The starting design is a nanobody that lies across a set of strands on its target, a type II toxin-antitoxin system HicA family toxin.

Target sequence: MRRKKYTKIPAISGKKLIRLLKKDGWNRARNTSDGMCLKKKVGNRIRVTYIDNTSKSLPIGTLMAILSDKQTGLGKKGLLELINRYGL

Starting nanobody: QVQLVESGGGLVQAGGSLRLSCAASGFTSRPIIVHWYRQAPGKEREWVAAIFVDGGDTHYADSVKGRFTISRDNAKNTVYLQMNSLKPEDTAVYYCNVNAVTPSLRLPQYWGQGTQVTVSS

In silico complex, binder last:
């Protein structure tokens, strides 16, 4: 079945974003009651992000912070590539 | 006000050891991970090691594995970097960096001012 191709970031929940990141080689660093901390060694450093494990769509400001160079470093383009590769 | 204060830097001969400290205060958000970074003259800042506040999971850059150990004293809110078998290429300003979590799920970073480590041959 052909997946929908996205040209803009759709609304995405914390649970869906966590699933996409796990498919992109991010691993759980620890569990908390509030959310999930994910880690990935990217080049010669460890990157970390913290994502609320919710079925509700993430606020846009929270999503942009997760995508920023201070966290995942994916940016909008990187997230679109993951969504189009693995499905939403 | 969040403050990170590094200490323990200095001049040491190759093969020697130093222990760096990063003392943290003023956090109103919960720290998740503490990193050490370093920056040598004329080079970009590079990541060295990290420790997660809960559970104590540790990670190291390949260049320091087996020689450096990161640890944390929860009672003193202080993170240490034990540096053994130091080499001249370890010469750098070492920076402490903390990621915390906020109610908005942002992961803000905080930086210290740095401590100089000089390894002579």
């Amino acid at each position: 079945m052909r997946r929908k191709k996205y040209t803009k970031i759709p609304a995405i929940s914390g649970k869906k974003l966590i699933r996409l990141l796990k498919k992109d080689g991010w691993n759980r660093a620890r569990n908390t009651s509030d959310g999930m901390c994910l880690k990935k060694k990217v080049g010669n450093r460890i990157r970390v992000t913290y994502i609320d494990n919710t079925s509700k769509s993430l606020p846009i400001g929270t999503l942009m912070a997760i995508l920023s160079d201070k966290q995942t470093g994916l940016g909008k383009k990187g997230l679109l590539e993951l969504i189009n590769r693995y499905g939403l | 006000q969040v403050q990170l204060v590094e200490s323990g830097g200095g001049l040491v001969q190759a093969g020697g050891s130093l222990r760096l400290s990063c003392a943290a205060s003023g956090f109103t958000s919960r720290p998740i991970i503490v990193h050490w970074y370093r920056q040598a003259p004329g080079k970009e800042r590079e990541w060295v090691a990290a420790i997660f506040v809960d559970g104590g999971d540790t990670h190291y850059a390949d260049s320091v594995k087996g020689r450096f150990t990161i640890s944390r004293d929860n009672a003193k809110n202080t993170v240490y970097l034990q540096m053994n078998s130091l080499k001249p290429e370890d010469t750098a300003v070492y920076y402490c960096n903390v990621n915390a979590v906020t109610p908005s799920l942002r992961l803000p970073q905080y930086w210290g001012q740095g401590t100089q480590v000089t390894v002579s041959s």

All structures and binding outcomes here come from prediction, and none has been measured. Numbering runs sequentially along each chain, with no antibody scheme.

The binder's CDR2 sets Phe52 against the target's Ala29, Lys39 and Val48, while Asp54 and Asp57 form salt bridges with the target's Arg30 and Lys39. In CDR3, Val101, Leu105 and Leu107 cover the target's Val48 to Tyr50 and nearby residues. Framework Trp47 rests on the target's Asn44 to Ile46. This design is the first running best, and each variant is built on the running best of the moment.

Swapping S104D and L105G together is expected to make little difference to binding. Binder position 104 has no lasting contact either way. Leu105 lies against the target's Tyr50, Asp52 and Thr62, whereas glycine only grazes Tyr50. A new hydrogen bond from the binder's Tyr60 backbone to the target's Lys41 may offset that loss. The starting design stays.

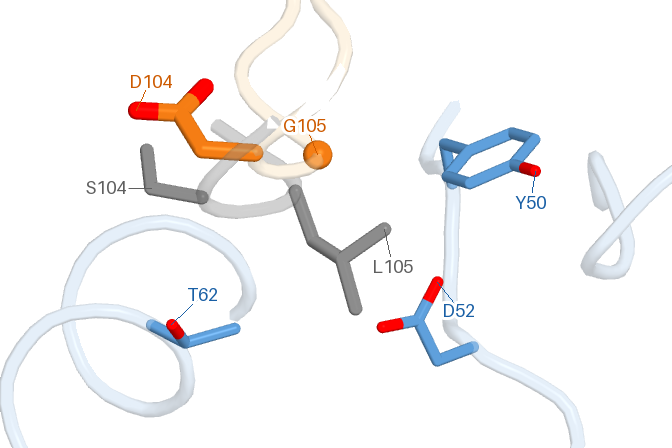
L105G and S104D near the target's Tyr50, Asp52 and Thr62, with old side chains gray, new ones orange and target residues blue. These views use one predicted model apiece and draw its polar contacts as dashes; the description keeps to bonds found in a majority of the models.

D54E with L107M is expected to help. The longer Glu54 trades the salt bridge with the target's Arg30 for a hydrogen bond to the backbone of its Ser33. Flexible Met107 keeps leucine's contacts with the target's Val48, Thr49 and Gln71 and also reaches Tyr50. The binder's own Arg30 no longer sits near the like charge of the target's Arg30. Either swap could be responsible, and both enter the running best.

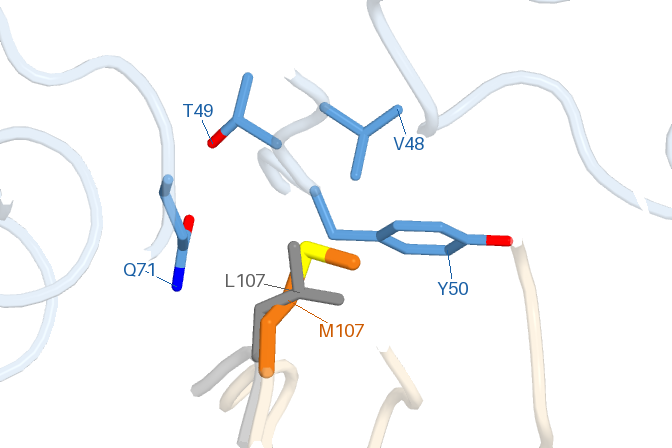
L107M beside the target's Val48, Thr49, Tyr50 and Gln71.

The variant with F52L, G55V and L105D is expected to hurt binding. Leu52 still meets the target's Ala29 and Lys39 but misses Val48, which the larger ring reaches. Val55, like glycine, only brushes the target's Asn31. Asp105 gives up leucine's contacts with the target's Tyr50 and Asp52, perhaps repelled by the latter. The binder's Ile32 gains the target's Cys37, but Asp57 loses its salt bridge. The swaps are dropped.

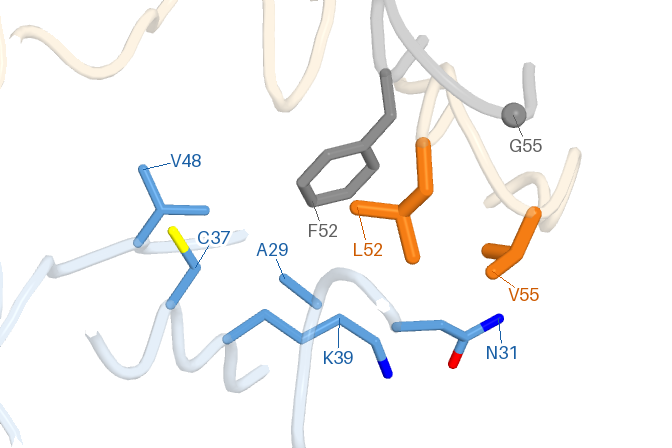
F52L and G55V with the target's Ala29, Asn31, Cys37, Lys39 and Val48.

Combining E54Y, G55F and R106I is expected to hurt badly, and the variant cannot be placed reliably on the target. It removes the glutamate that bonds to the target's Ser33, and adjacent aromatic rings may crowd the CDR2 turn. The binder's Arg106 only skims the target around Thr62, so its replacement seems a less likely cause. None is kept.

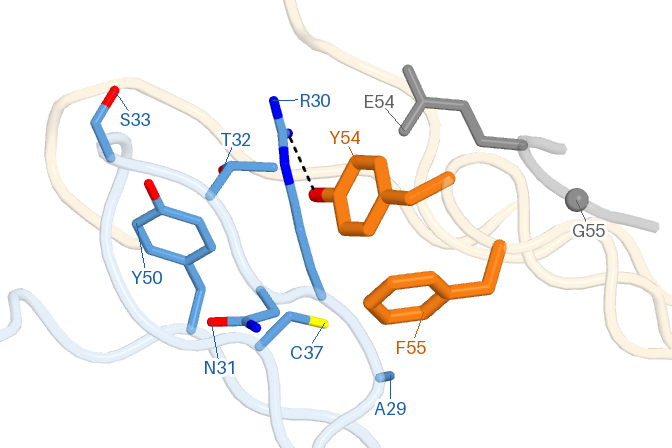
E54Y and G55F near the target's Ala29 to Ser33, Cys37 and Tyr50.

A large loss is also expected from R30K with I32Q, which leaves the binding position uncertain. In the running best, both CDR1 residues engage the target's Tyr50, Arg30 through a hydrogen bond and Ile32 through nonpolar contact. Lysine keeps the charge but has less reach, and glutamine brings a polar amide, so either might loosen that hold. Both are discarded.

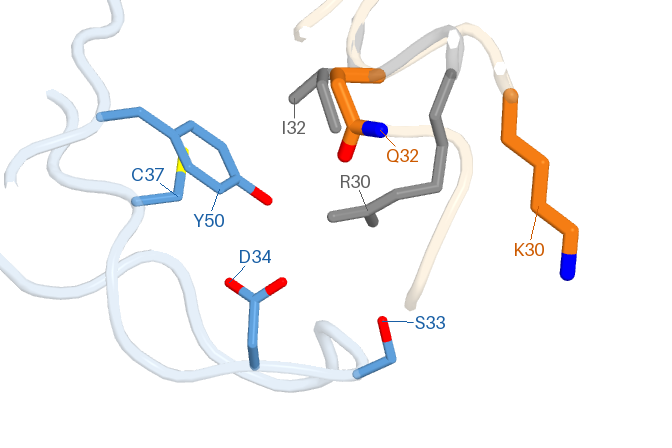
R30K and I32Q, laid onto the earlier design's pose, near the target's Ser33, Asp34, Cys37 and Tyr50.

I32H, F52L and E54G together are expected to hurt severely. No dependable complex emerges, so only the old contacts offer clues: the binder's Ile32 against the target's Tyr50, Phe52 across its Ala29, Lys39 and Val48, and Glu54 bonded to its Ser33. With all of these disturbed at once, the blame cannot be assigned. The running best stands.

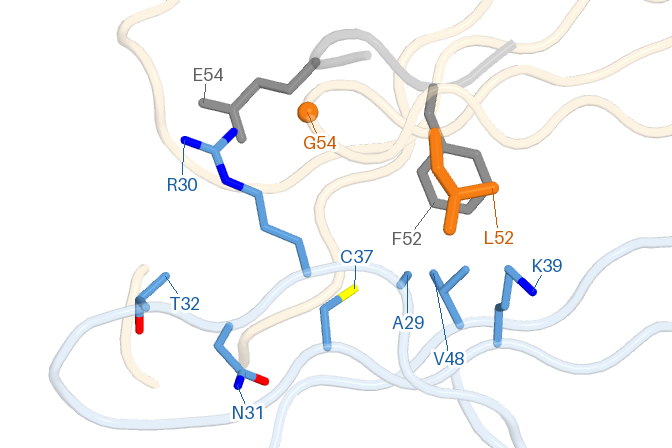
F52L and E54G with the target's Ala29 to Thr32, Cys37, Lys39 and Val48.

Pairing I33F with D57Y is expected to do great harm, again with no trustworthy placement. The binder's Ile33 sits against the target's Val48, where a phenyl ring may be too bulky. Tyr57 lacks the charge that pairs aspartate with the target's Lys39. Neither swap is retained.

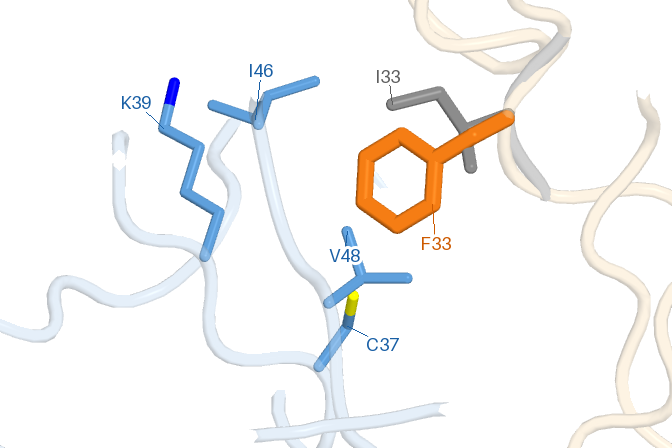
I33F, laid onto the earlier design's pose, beside the target's Cys37, Lys39, Ile46 and Val48.

G55Q with D57A is expected to hurt binding sharply. Gln55 gains contact with the target's Arg30, where glycine only brushes Asn31, but Ala57 loses the salt bridge to the target's Lys39 and finds no replacement. The missing charge pair is a plausible cause, although giving up glycine could also strain the turn. The variant is set aside.

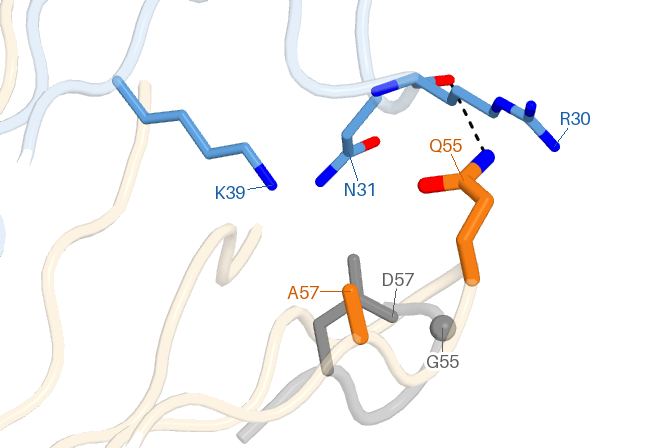
G55Q and D57A with the target's Arg30, Asn31 and Lys39.

Though chemically modest, F52Y plus E54D is expected to hurt greatly, and the complex becomes uncertain. The shorter Asp54 may miss the backbone of the target's Ser33, but the starting design accommodates aspartate here. Suspicion therefore leans toward Tyr52, whose hydroxyl may not fit among the target's Ala29, Lys39 and Val48. The running best is unchanged.

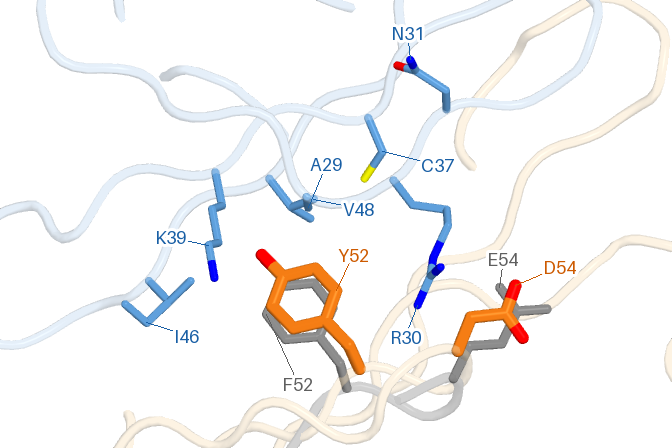
F52Y and E54D near the target's Ala29, Arg30, Asn31, Lys39 and Val48.

Predicted binding falls steeply with F52K and Q109I, and no clear arrangement on the target remains. Lys52 would put a positive charge beside the target's Lys39 and remove the ring covering its Ala29 and Val48. The binder's Gln109 makes only glancing contact with the target's Lys70 at this stage, so position 52 is the likelier problem. Both swaps are dropped.

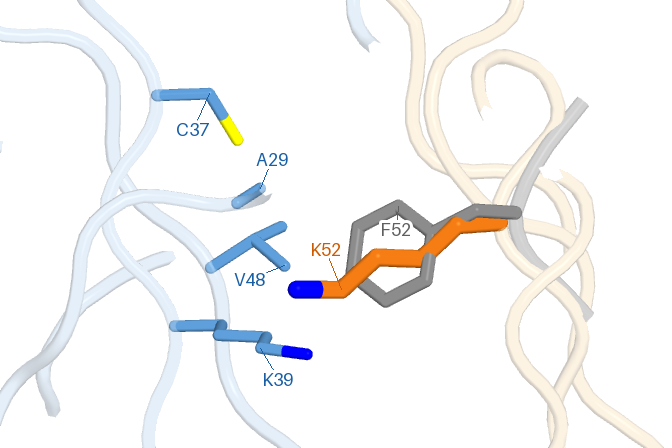
F52K, laid onto the earlier design's pose, with the target's Ala29, Cys37, Lys39 and Val48.

N99E together with R106L is expected to help. Asn99 rests against the target's Val48, while Glu99 lightly touches its Arg45, Val48 and Lys70. Leu106 has no persistent contact, where arginine skims the target's Gly61, Thr62 and Ala65. These contacts do not explain the gain, but both swaps make CDR3 less positive, which may suit this basic surface. The variant becomes the running best.

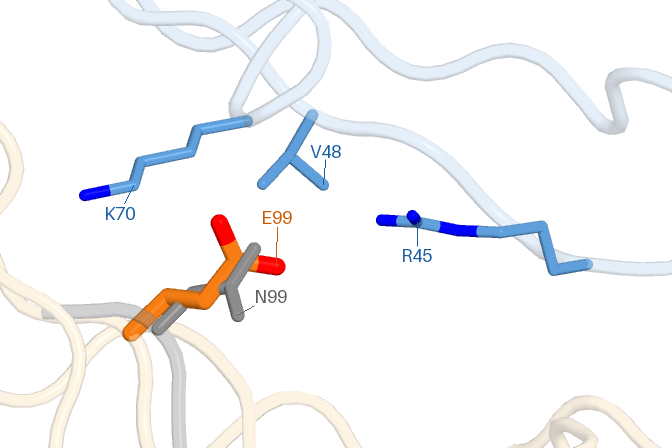
N99E near the target's Arg45, Val48 and Lys70.

With I33V and P108V, binding is expected to stay about level. The smaller Val33 still meets the target's Val48, and binder position 108 stays clear of the target. Elsewhere, the binder's Glu54 shifts from the target's Thr32 to Asn31, and Asp62 gains a salt bridge with the target's Lys41. The running best does not change.

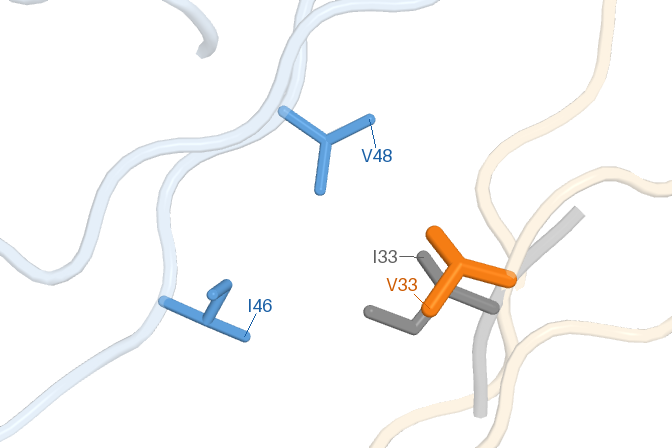
I33V beside the target's Ile46 and Val48.

M107L paired with Q109P is expected to hurt. Met107 lies against the target's Thr49, Tyr50 and Gln71, but Leu107 holds no stable contact here. Gln109 now hydrogen-bonds to the backbone of the target's Lys70, which proline merely grazes. Since leucine makes good contact in the starting design, proline may be bending CDR3 out of place. The pair is not kept.

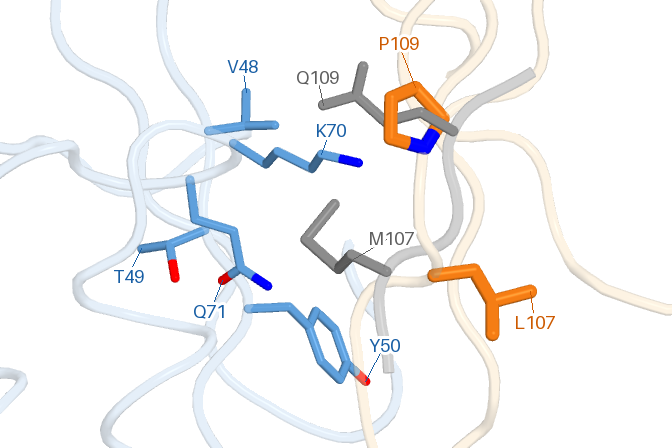
M107L and Q109P with the target's Val48, Thr49, Tyr50, Lys70 and Gln71.

The combination of I33V, M107L and P108V is expected to help. Val33 keeps its contact with the target's Val48, and Val108 remains off the interface. With Gln109 intact, Leu107 covers the target's Thr49, Tyr50 and Gln71 and adds Val48. The binder's Ile32, Glu54 and Leu105 pick up the target's Cys37, Arg30 and Asp34 respectively, though Glu54 leaves Thr32. The valine swaps alone are about neutral, so M107L makes the difference in this setting, perhaps because a loop freed of Pro108 seats leucine better. All three join the running best.

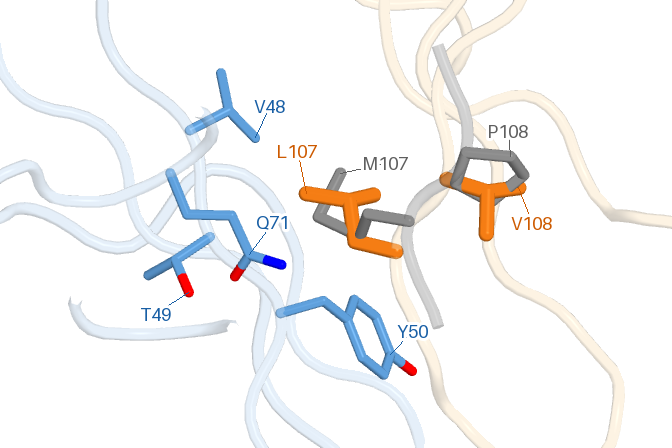
M107L and P108V near the target's Val48, Thr49, Tyr50 and Gln71.

E54R, L107D and Q109I are together expected to hurt heavily, leaving no credible placement. Arg54 would face the like charge of the target's Arg30, and Asp107 would bring a carboxylate into the largely nonpolar contact around its Val48 and Tyr50. Ile109 has no side-chain amide to bond with the backbone of the target's Lys70. Any of these could contribute, and none is carried forward.

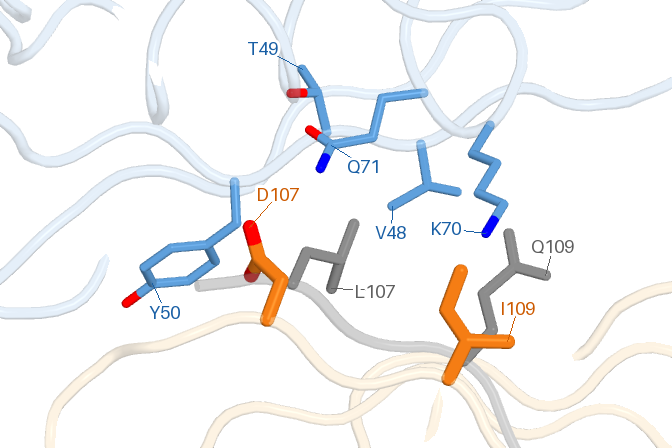
L107D and Q109I, laid onto the earlier design's pose, with the target's Val48 to Tyr50, Lys70 and Gln71.

Making F52A, D57E and L107M is expected to cost a great deal of binding, and the docking is again unreliable. Ala52 strips away the ring spanning the target's Ala29, Lys39 and Val48. Glu57 keeps its charge, but its extra length may misalign the salt bridge to Lys39. Met107 is tolerated in earlier designs, which points toward CDR2. The running best holds.

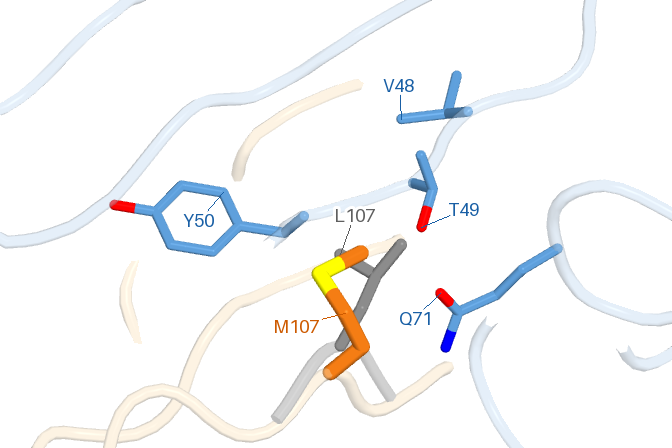
L107M, laid onto the earlier design's pose, beside the target's Val48, Thr49, Tyr50 and Gln71.

The best design overall carries I33V, D54E, N99E, R106L and P108V, with position 107 back at leucine. It is predicted to bind far better than the start, through a confidently modelled interface.

Final nanobody: QVQLVESGGGLVQAGGSLRLSCAASGFTSRPIVVHWYRQAPGKEREWVAAIFVEGGDTHYADSVKGRFTISRDNAKNTVYLQMNSLKPEDTAVYYCNVEAVTPSLLLVQYWGQGTQVTVSS

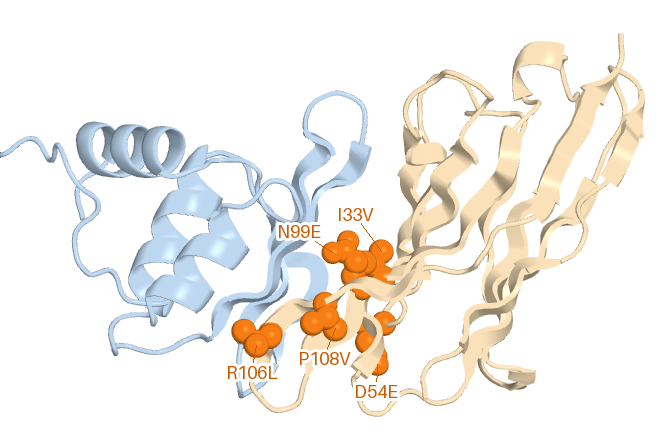
The whole final complex, with the target pale blue, the binder pale orange and side chains that differ from the start as orange spheres.

The predictions favor a binder that covers the target's Val48 and Tyr50 with nonpolar side chains and meets the surrounding basic residues with acids. In CDR2, that means Phe52 over the target's Ala29, Lys39 and Val48, Asp57 paired with its Lys39, and an acid at 54 near its Arg30. Every variant altering binder position 52 or 57 fares worse, though always alongside other swaps. CDR1 suits a compact branched side chain at 33, Ile32 against the target's Cys37, and Arg30 bonded to the target's Tyr50.

In CDR3, the predictions favor leucine at 107, with methionine workable, Gln109 reaching the backbone of the target's Lys70, and the less positive pairing of Glu99 and Leu106. Leu105 adds contact but appears less essential. The framework contributes Trp47 against the target's Arg45 and Ile46, and Asp62 paired with its Lys41. The changes to avoid, as far as these combined swaps show, are added bulk at binder positions 33 and 55, positive charge at 52 or 54, loss of the acid at 57, a charge at 107 and proline at 109.